The starting design was a nanobody set against an archease domain-containing protein from a Deltaproteobacteria bacterium.

Target: MTEKTPDFEIVNHTADLGMLVRGKDLQDLFVSAATALAGLLARRNSNKPPTQVPISLEGEDLTDTFVRWLGEILYLFNGEGLLFTGVSKFTLSPPRYVEAIVLAAPYDPEKDEIVHEIKAVTYHQASVSQVSDGWEARVIFDL

Starting nanobody: QVQLQESGGGLVQPGGSLRLSCAASGTILSERFTGWYRQAPGKERELVASIFRSGRTAYAESVEGRFTISRDNVKNTLYLQMNSLKPEDTAMYYCRDVNSDSWGQGTQVTVSS

This is the structural model for those sequences.
Amino acid sequence: MTEKTPDFEIVNHTADLGMLVRGKDLQDLFVSAATALAGLLARRNSNKPPTQVPISLEGEDLTDTFVRWLGEILYLFNGEGLLFTGVSKFTLSPPRYVEAIVLAAPYDPEKDEIVHEIKAVTYHQASVSQVSDGWEARVIFDL
Amino acid sequence: QVQLQESGGGLVQPGGSLRLSCAASGTILSERFTGWYRQAPGKERELVASIFRSGRTAYAESVEGRFTISRDNVKNTLYLQMNSLKPEDTAMYYCRDVNSDSWGQGTQVTVSS
């Protein structure tokens, strides 16, 4: 069953969760995808201020870089208790290098709500493609 | 209550080294996202280095290659080894437990001839 929203579309299937994300350029695509993933992880109700987290990564191609980017965002939440809220700096040297300063807020178990317990960002059917007016990405999460 | 106590600051010549320590109580540093921050006179507090709960580290561009953050889980202490110090590194240095938003009182580092 497919559910559609302004910047992404959720694809629910028995054991998997996926999304399609659009961006006007690659930076917008990467940041929008991280924002969408954060919303799939938790609903933020607390007012704790975000903190800066430097992230640097290199992929083997654009799709690998995108999956690794989302993998870092997921790890910040699962491993560090920090929920992505945005970036203060983002540089993508296509197709391979991301250098960013991510903004992430401490998760508050008394006020914030878990939406999905996502274990991993997978490469299964993952893609990043240029389309007529921007970019589109598909990714599937392991629950 | 989380308490963080920095030490190890001082006056040093350019090119010199210092090791800062941050002793923690009321928190277990190996279970937190923690880091060192600094504030020079008239400037905003800025991130210097972070250490993840996994032990992975990240550095501000201005200090990468010169500074090393580390954590001793037995002593529950965070360290910052600062090598090849420059006058631009002059600042008050603070440790922080990010998950609880707790700060130490700071330790002064002054790099001058």

Residues are numbered sequentially along each chain, not by an antibody scheme. All structures and binding changes here are computational predictions, not observations.

The nanobody sat across a target strand (T51 to I55) and the end of a helix (E72 to E80). Its F33, in CDR1, lay against target V53, E80 and L82. CDR2 reached both strand and helix, while CDR3 met target T51 and the backbone of E80. This design was the first reference, the best so far, on which edits were made.

## Step 1: F52M+R53K

In CDR2, F52 rested on target V53, Y75 and E80, and R53 hydrogen-bonded with target G79 and E80. The double edit was computed to be favorable and became the reference. M52 contacted only target E80, K53 kept both hydrogen bonds, and binder S54 gained a backbone bond to E80. Slimmer side chains may have let the loop settle against the helix end, though neither edit can be credited alone.

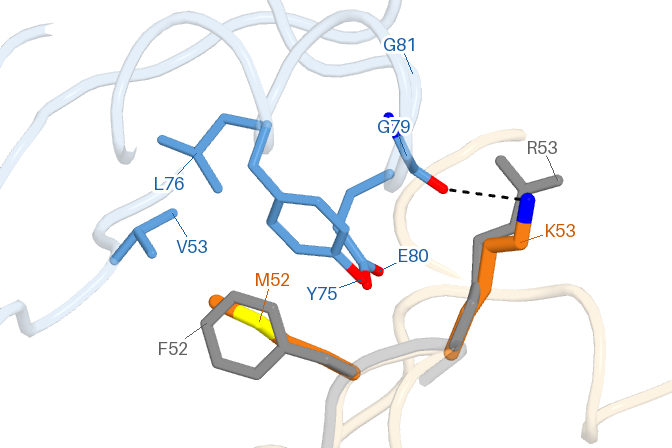
F52M+R53K near target V53, Y75, G79 and E80, with old side chains gray, new ones orange and target residues blue. Only one of the repeated predictions is pictured each time, with dashes for its possible hydrogen bonds; some don't hold up in repeat predictions, and the text doesn't count them.

## Step 2: V98A

V98, in CDR3, leaned on target T51. The predicted effect of alanine was negative. A98 still touched T51, but the pose shifted: binder M52 moved from target E80 to P54, and K53 lost its backbone bond to E80. Valine's bulk may help hold the binder in register.

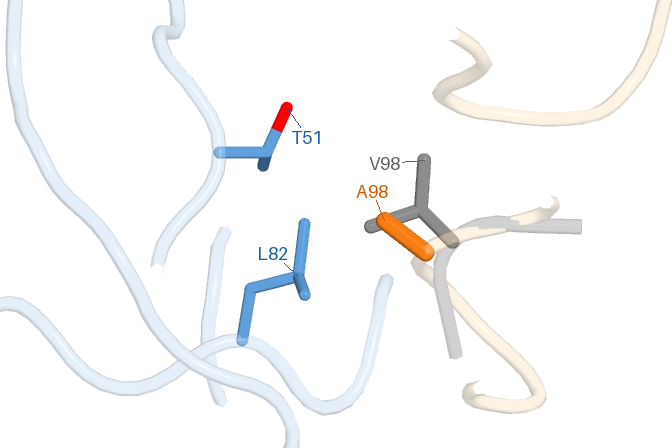
V98A beside target T51 and L82.

## Step 3: M52A+N99Y

M52 lay against target E80, and N99 hydrogen-bonded to that residue's backbone. The variant was inferior by the score. It adopted a different pose, with A52 hardly reaching the target and Y99 against target F77, N78, I114 and E117. Removing two contacts with E80 probably loosened the original arrangement.

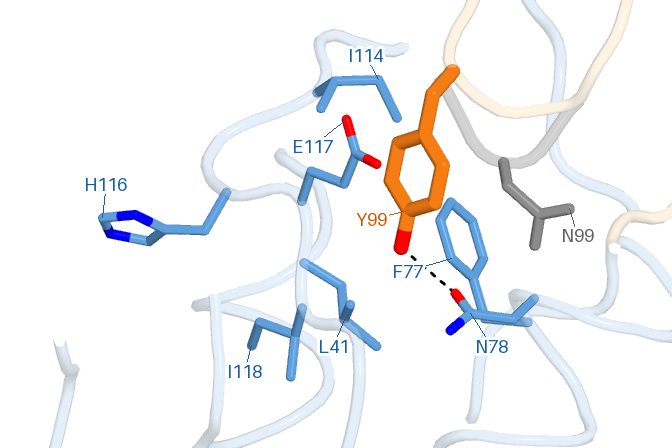
N99Y near target F77, N78, I114 and E117, with the old binder laid onto the new pose.

## Step 4: R56H+D101N

R56, in CDR2, formed a salt bridge with target E72, while D101, in CDR3, only grazed target P49. These edits were predicted to be severely damaging. H56 had no steady contact, and N101 remained peripheral. Histidine is shorter than arginine and mostly uncharged, so the missing salt bridge is the likelier cause.

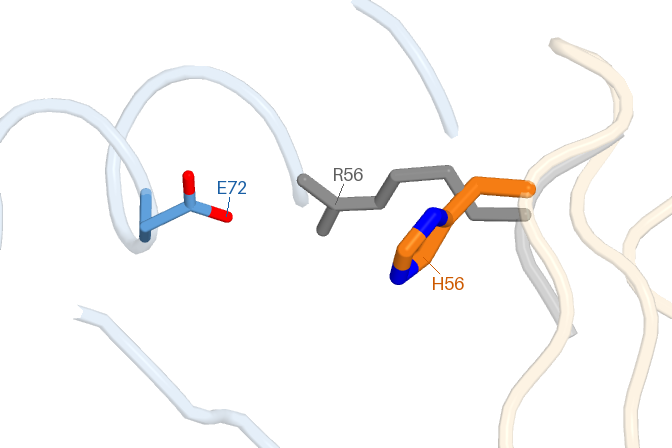
R56H beside target E72.

## Step 5: S54Y

S54, in CDR2, bonded to target E80 through its backbone. Tyrosine was predicted to diminish binding sharply. The ring lay on target Y75 and G79, but the backbone bond disappeared. A bulky side chain may have displaced the loop, costing more than the added packing repaid.

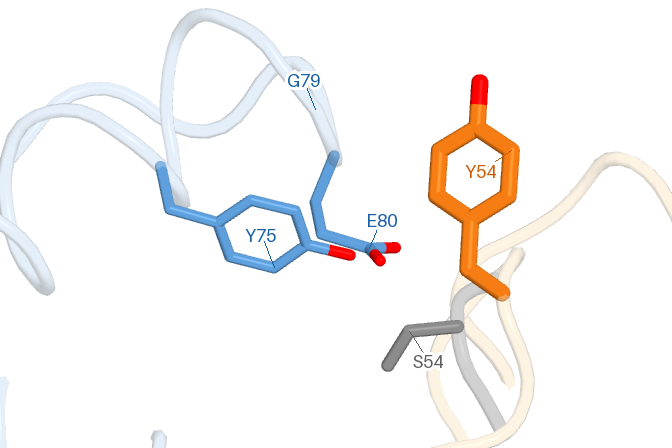
S54Y near target Y75, G79 and E80.

## Step 6: M52A

This edit shortened M52, which rested on target E80, with no other change. It was computed to be highly unfavorable, and no reliable pose emerged. Alanine probably leaves a gap between the target's strand and helix that methionine or phenylalanine can fill.

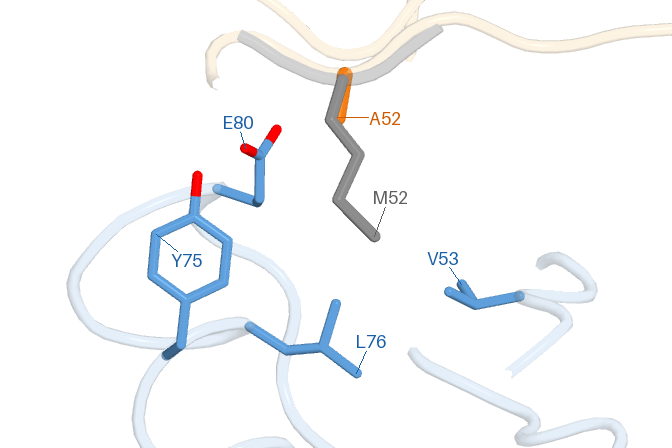
M52A near target V53, Y75, L76 and E80, laid onto the reference pose.

## Step 7: V98I

Isoleucine added one carbon to V98, the neighbor of target T51. The predicted effect was strongly negative. I98 reached target L82 as well as T51, so the contacts do not explain the loss.

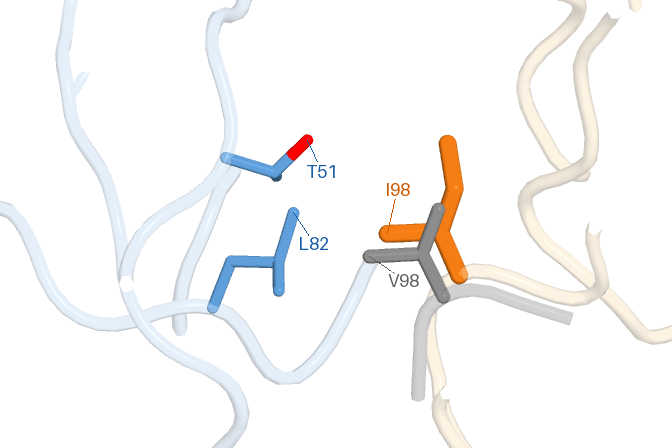
V98I beside target T51 and L82.

## Step 8: K53R+A58V

K53 hydrogen-bonded with target G79 and E80, and A58, in CDR2, touched target P54. The pair proved far inferior by the score. The binder could not be placed with confidence, and the two edits' effects cannot be separated.

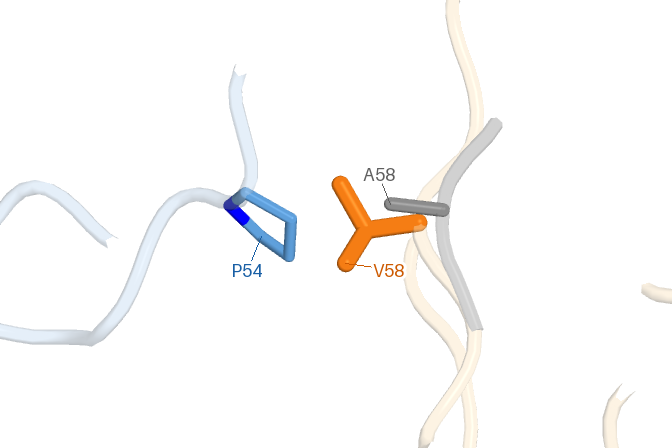
A58V beside target P54, laid onto the reference pose.

## Step 9: S54N+R56N

S54 supplied a backbone bond to target E80, and R56 the salt bridge to target E72. Two asparagines were predicted to be very damaging. The pose became uncertain, plausibly because a short, neutral amide cannot replace arginine's reach and charge.

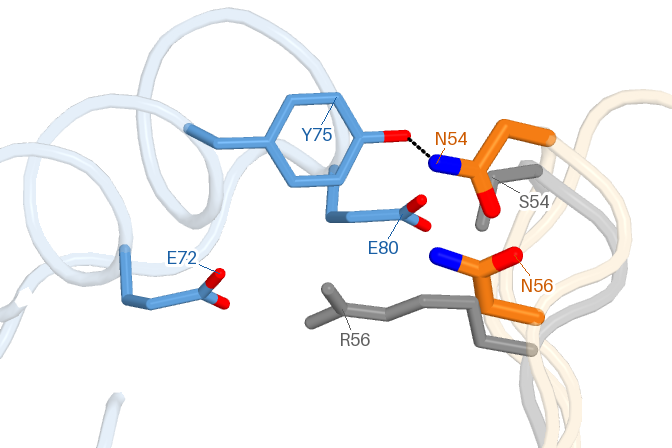
S54N+R56N near target E72, Y75 and E80.

## Step 10: M52Y+N99V

Both old residues met target E80, M52 by packing and N99 by a hydrogen bond. The predicted effect was heavily negative, with no dependable pose. Valine's side chain cannot hydrogen-bond, and tyrosine may have crowded the helix.

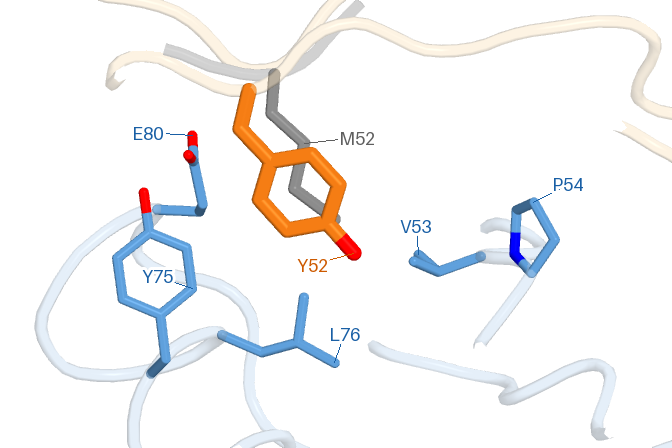
M52Y near target V53, P54, Y75, L76 and E80.

## Step 11: K53S+R56N

K53 held target G79 and E80, while R56 paired with target E72. Replacing both was predicted to diminish binding greatly, and no convincing placement was found. The loop had lost two positive charges facing an acidic helix, which likely mattered.

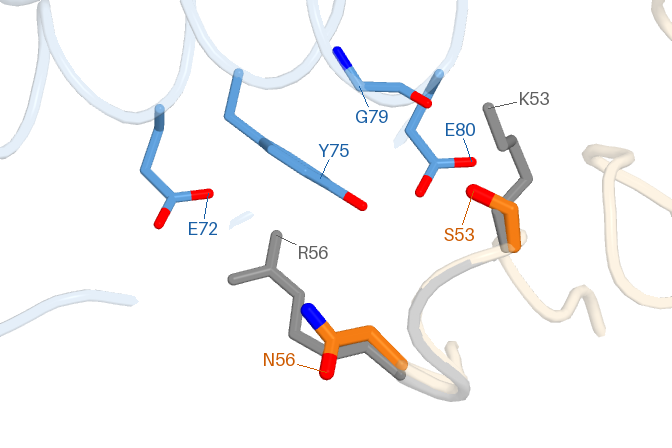
K53S+R56N near target E72, Y75, G79 and E80, laid onto the reference pose.

## Step 12: F33W+N99D

F33 covered target V53, E80 and L82, and N99 bonded to the E80 backbone. The combination was computed to be deeply unfavorable, leaving the pose unresolved. Tryptophan may be too large here, and aspartate both lacks asparagine's hydrogen-bond donor and brings negative charge near target E80.

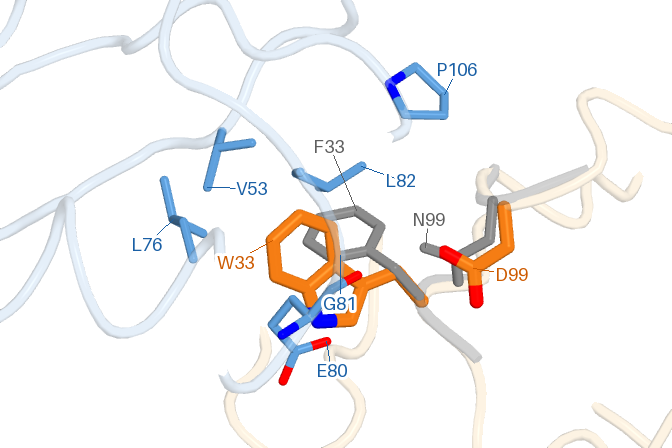
F33W+N99D near target V53, E80, G81 and L82, laid onto the reference pose.

## Step 13: K53R+D101K

K53 engaged target G79 and E80, whereas D101 scarcely reached target P49. By the score, this variant was much inferior. It had no trustworthy pose. Lysine at binder position 101 might be repelled by target K48, but the arginine could also have contributed.

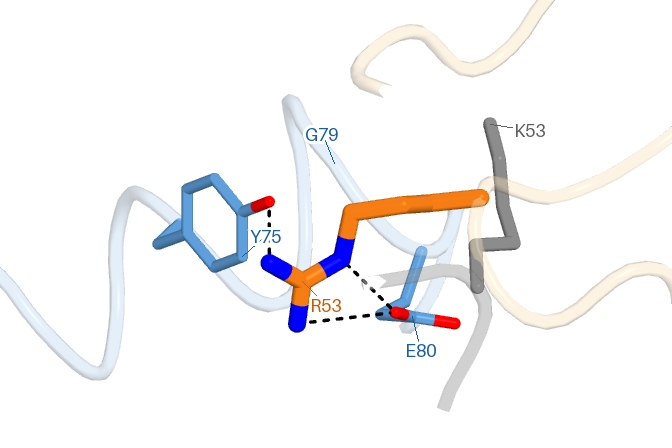
K53R near target Y75, G79 and E80.

## Step 14: M52N+K53N

M52 and K53 both lay against target E80, and K53 also bonded to target G79. The edits were predicted to be badly damaging, and the binder found no clear position. Short amides probably replace neither methionine's nonpolar bulk nor lysine's length and charge.

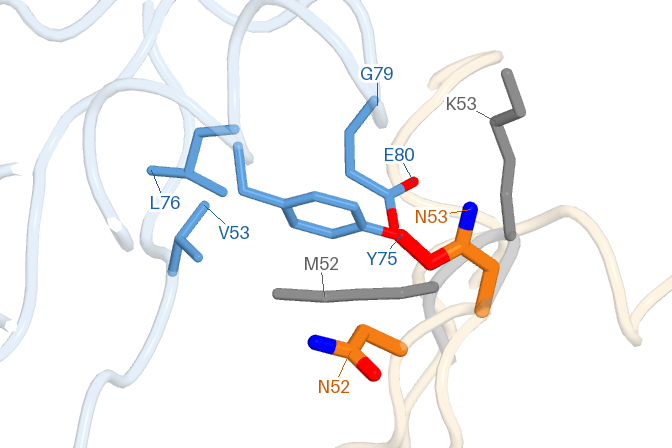
M52N+K53N near target V53, Y75, G79 and E80.

## Step 15: A58Y

A58 offered only a methyl group to target P54. Tyrosine was predicted to boost binding, and this design became the reference. Y58 spread over target Q52, P54 and I101, and binder R56 now also rested on P54. Aromatic rings stack well against proline, and this one likely covered surface that alanine had left open.

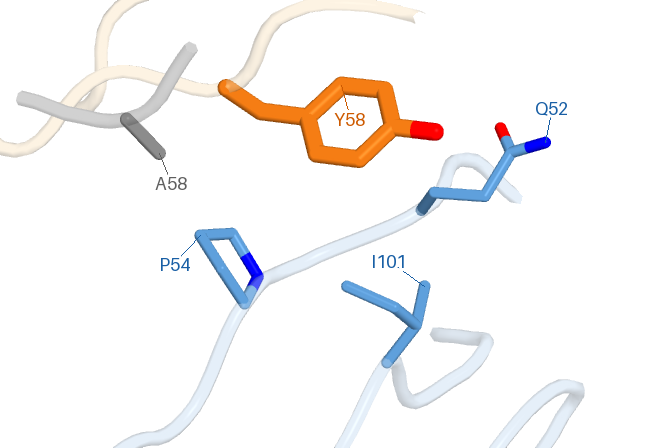
A58Y against target Q52, P54 and I101.

## Step 16: V98G+N99E

In the new reference, V98 only brushed target T51, L82 and P106, while N99 still bonded to the E80 backbone. The pair was computed to be strongly unfavorable and gave no reliable pose. Glycine may have loosened CDR3, and glutamate may have been repelled by target E80.

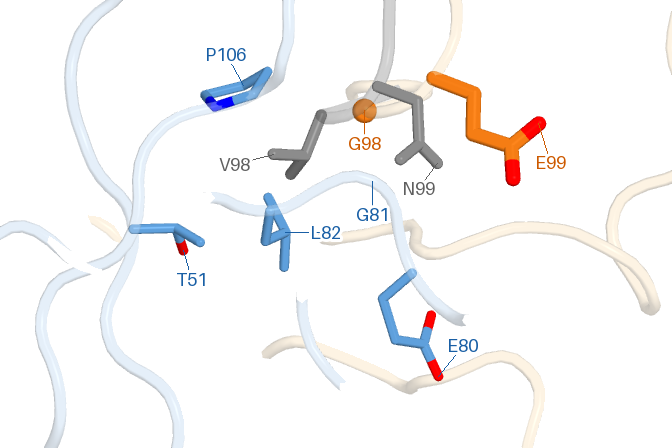
V98G+N99E near target T51, E80, L82 and P106.

## Step 17: K53R+Y58L

K53 bonded to target G79 and E80, and Y58 covered target Q52, P54 and I101. The predicted effect was negative by a wide margin. R53 kept the hydrogen bonds, but L58 missed target I101. Binder R96 also lost its bond to target P49, and binder D101 its contact with target K48. Losing the ring is a plausible cause, although arginine's share was not isolated.

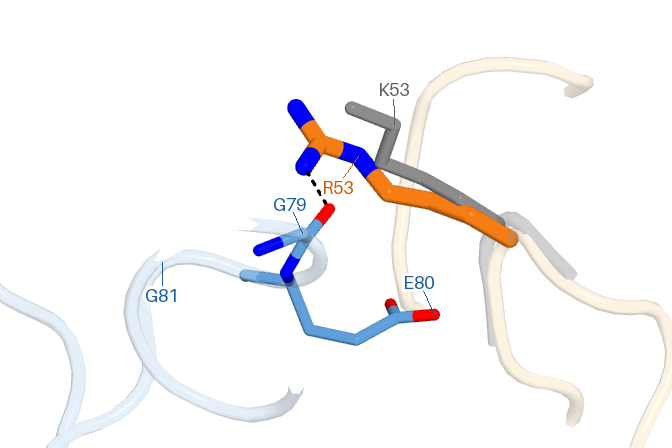
K53R beside target G79, E80 and G81.

## Step 18: V98I

V98, lightly touching target T51, L82 and P106, was changed to isoleucine again, now alongside Y58. The edit was predicted to be damaging. I98 rested on T51, but binder F33 lost contact with target E80, and R96 lost its bond to target P49. The extra carbon may have nudged neighboring contacts apart.

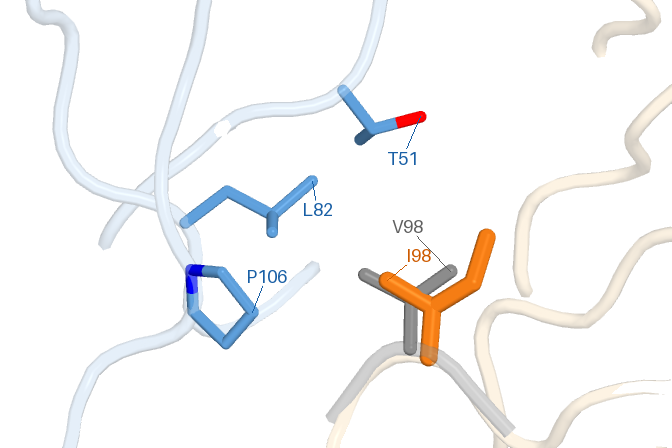
V98I near target T51, L82 and P106.

## The final design

The best design came from step 15 and carried F52M+R53K+A58Y. By the score it was far superior to the start, and its interface was modelled with confidence.

Final nanobody: QVQLQESGGGLVQPGGSLRLSCAASGTILSERFTGWYRQAPGKERELVASIMKSGRTYYAESVEGRFTISRDNVKNTLYLQMNSLKPEDTAMYYCRDVNSDSWGQGTQVTVSS

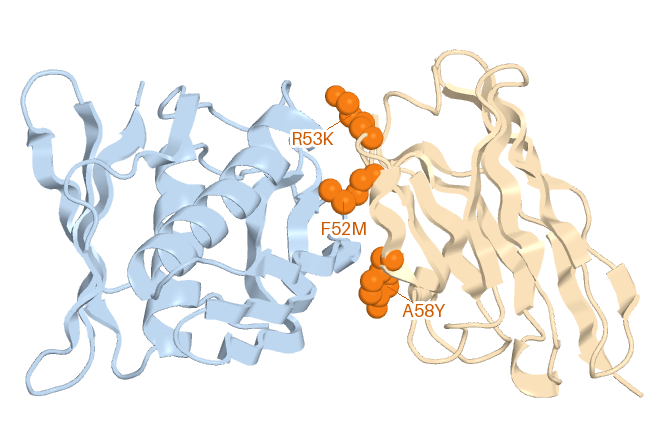
The final complex, with the target pale blue, the binder pale orange and side chains that differ from the start as orange spheres.

## What the target wants

At the target's helix, the predictions favor a cluster of binder contacts around G79 and E80: methionine at 52 for packing, lysine at 53, a small serine at 54 and asparagine at 99 for hydrogen bonds. R56 adds a long, positive side chain for target E72. The evidence for K53, R56 and N99 comes only from combined edits.

Along the target's strand, they favor tyrosine at binder position 58 over target Q52, P54 and I101, and valine at 98, where both a smaller and a larger residue fared worse. Binder F33 links strand and helix, while Y37 and R96 hydrogen-bond to target T51 and P49.

The predictions argue against alanine at binder position 52, bulk at 54, removing the positive charges of CDR2 and, less certainly, an acid at 99. They also disfavor extra packing that comes at the cost of the hydrogen bonds around target E80.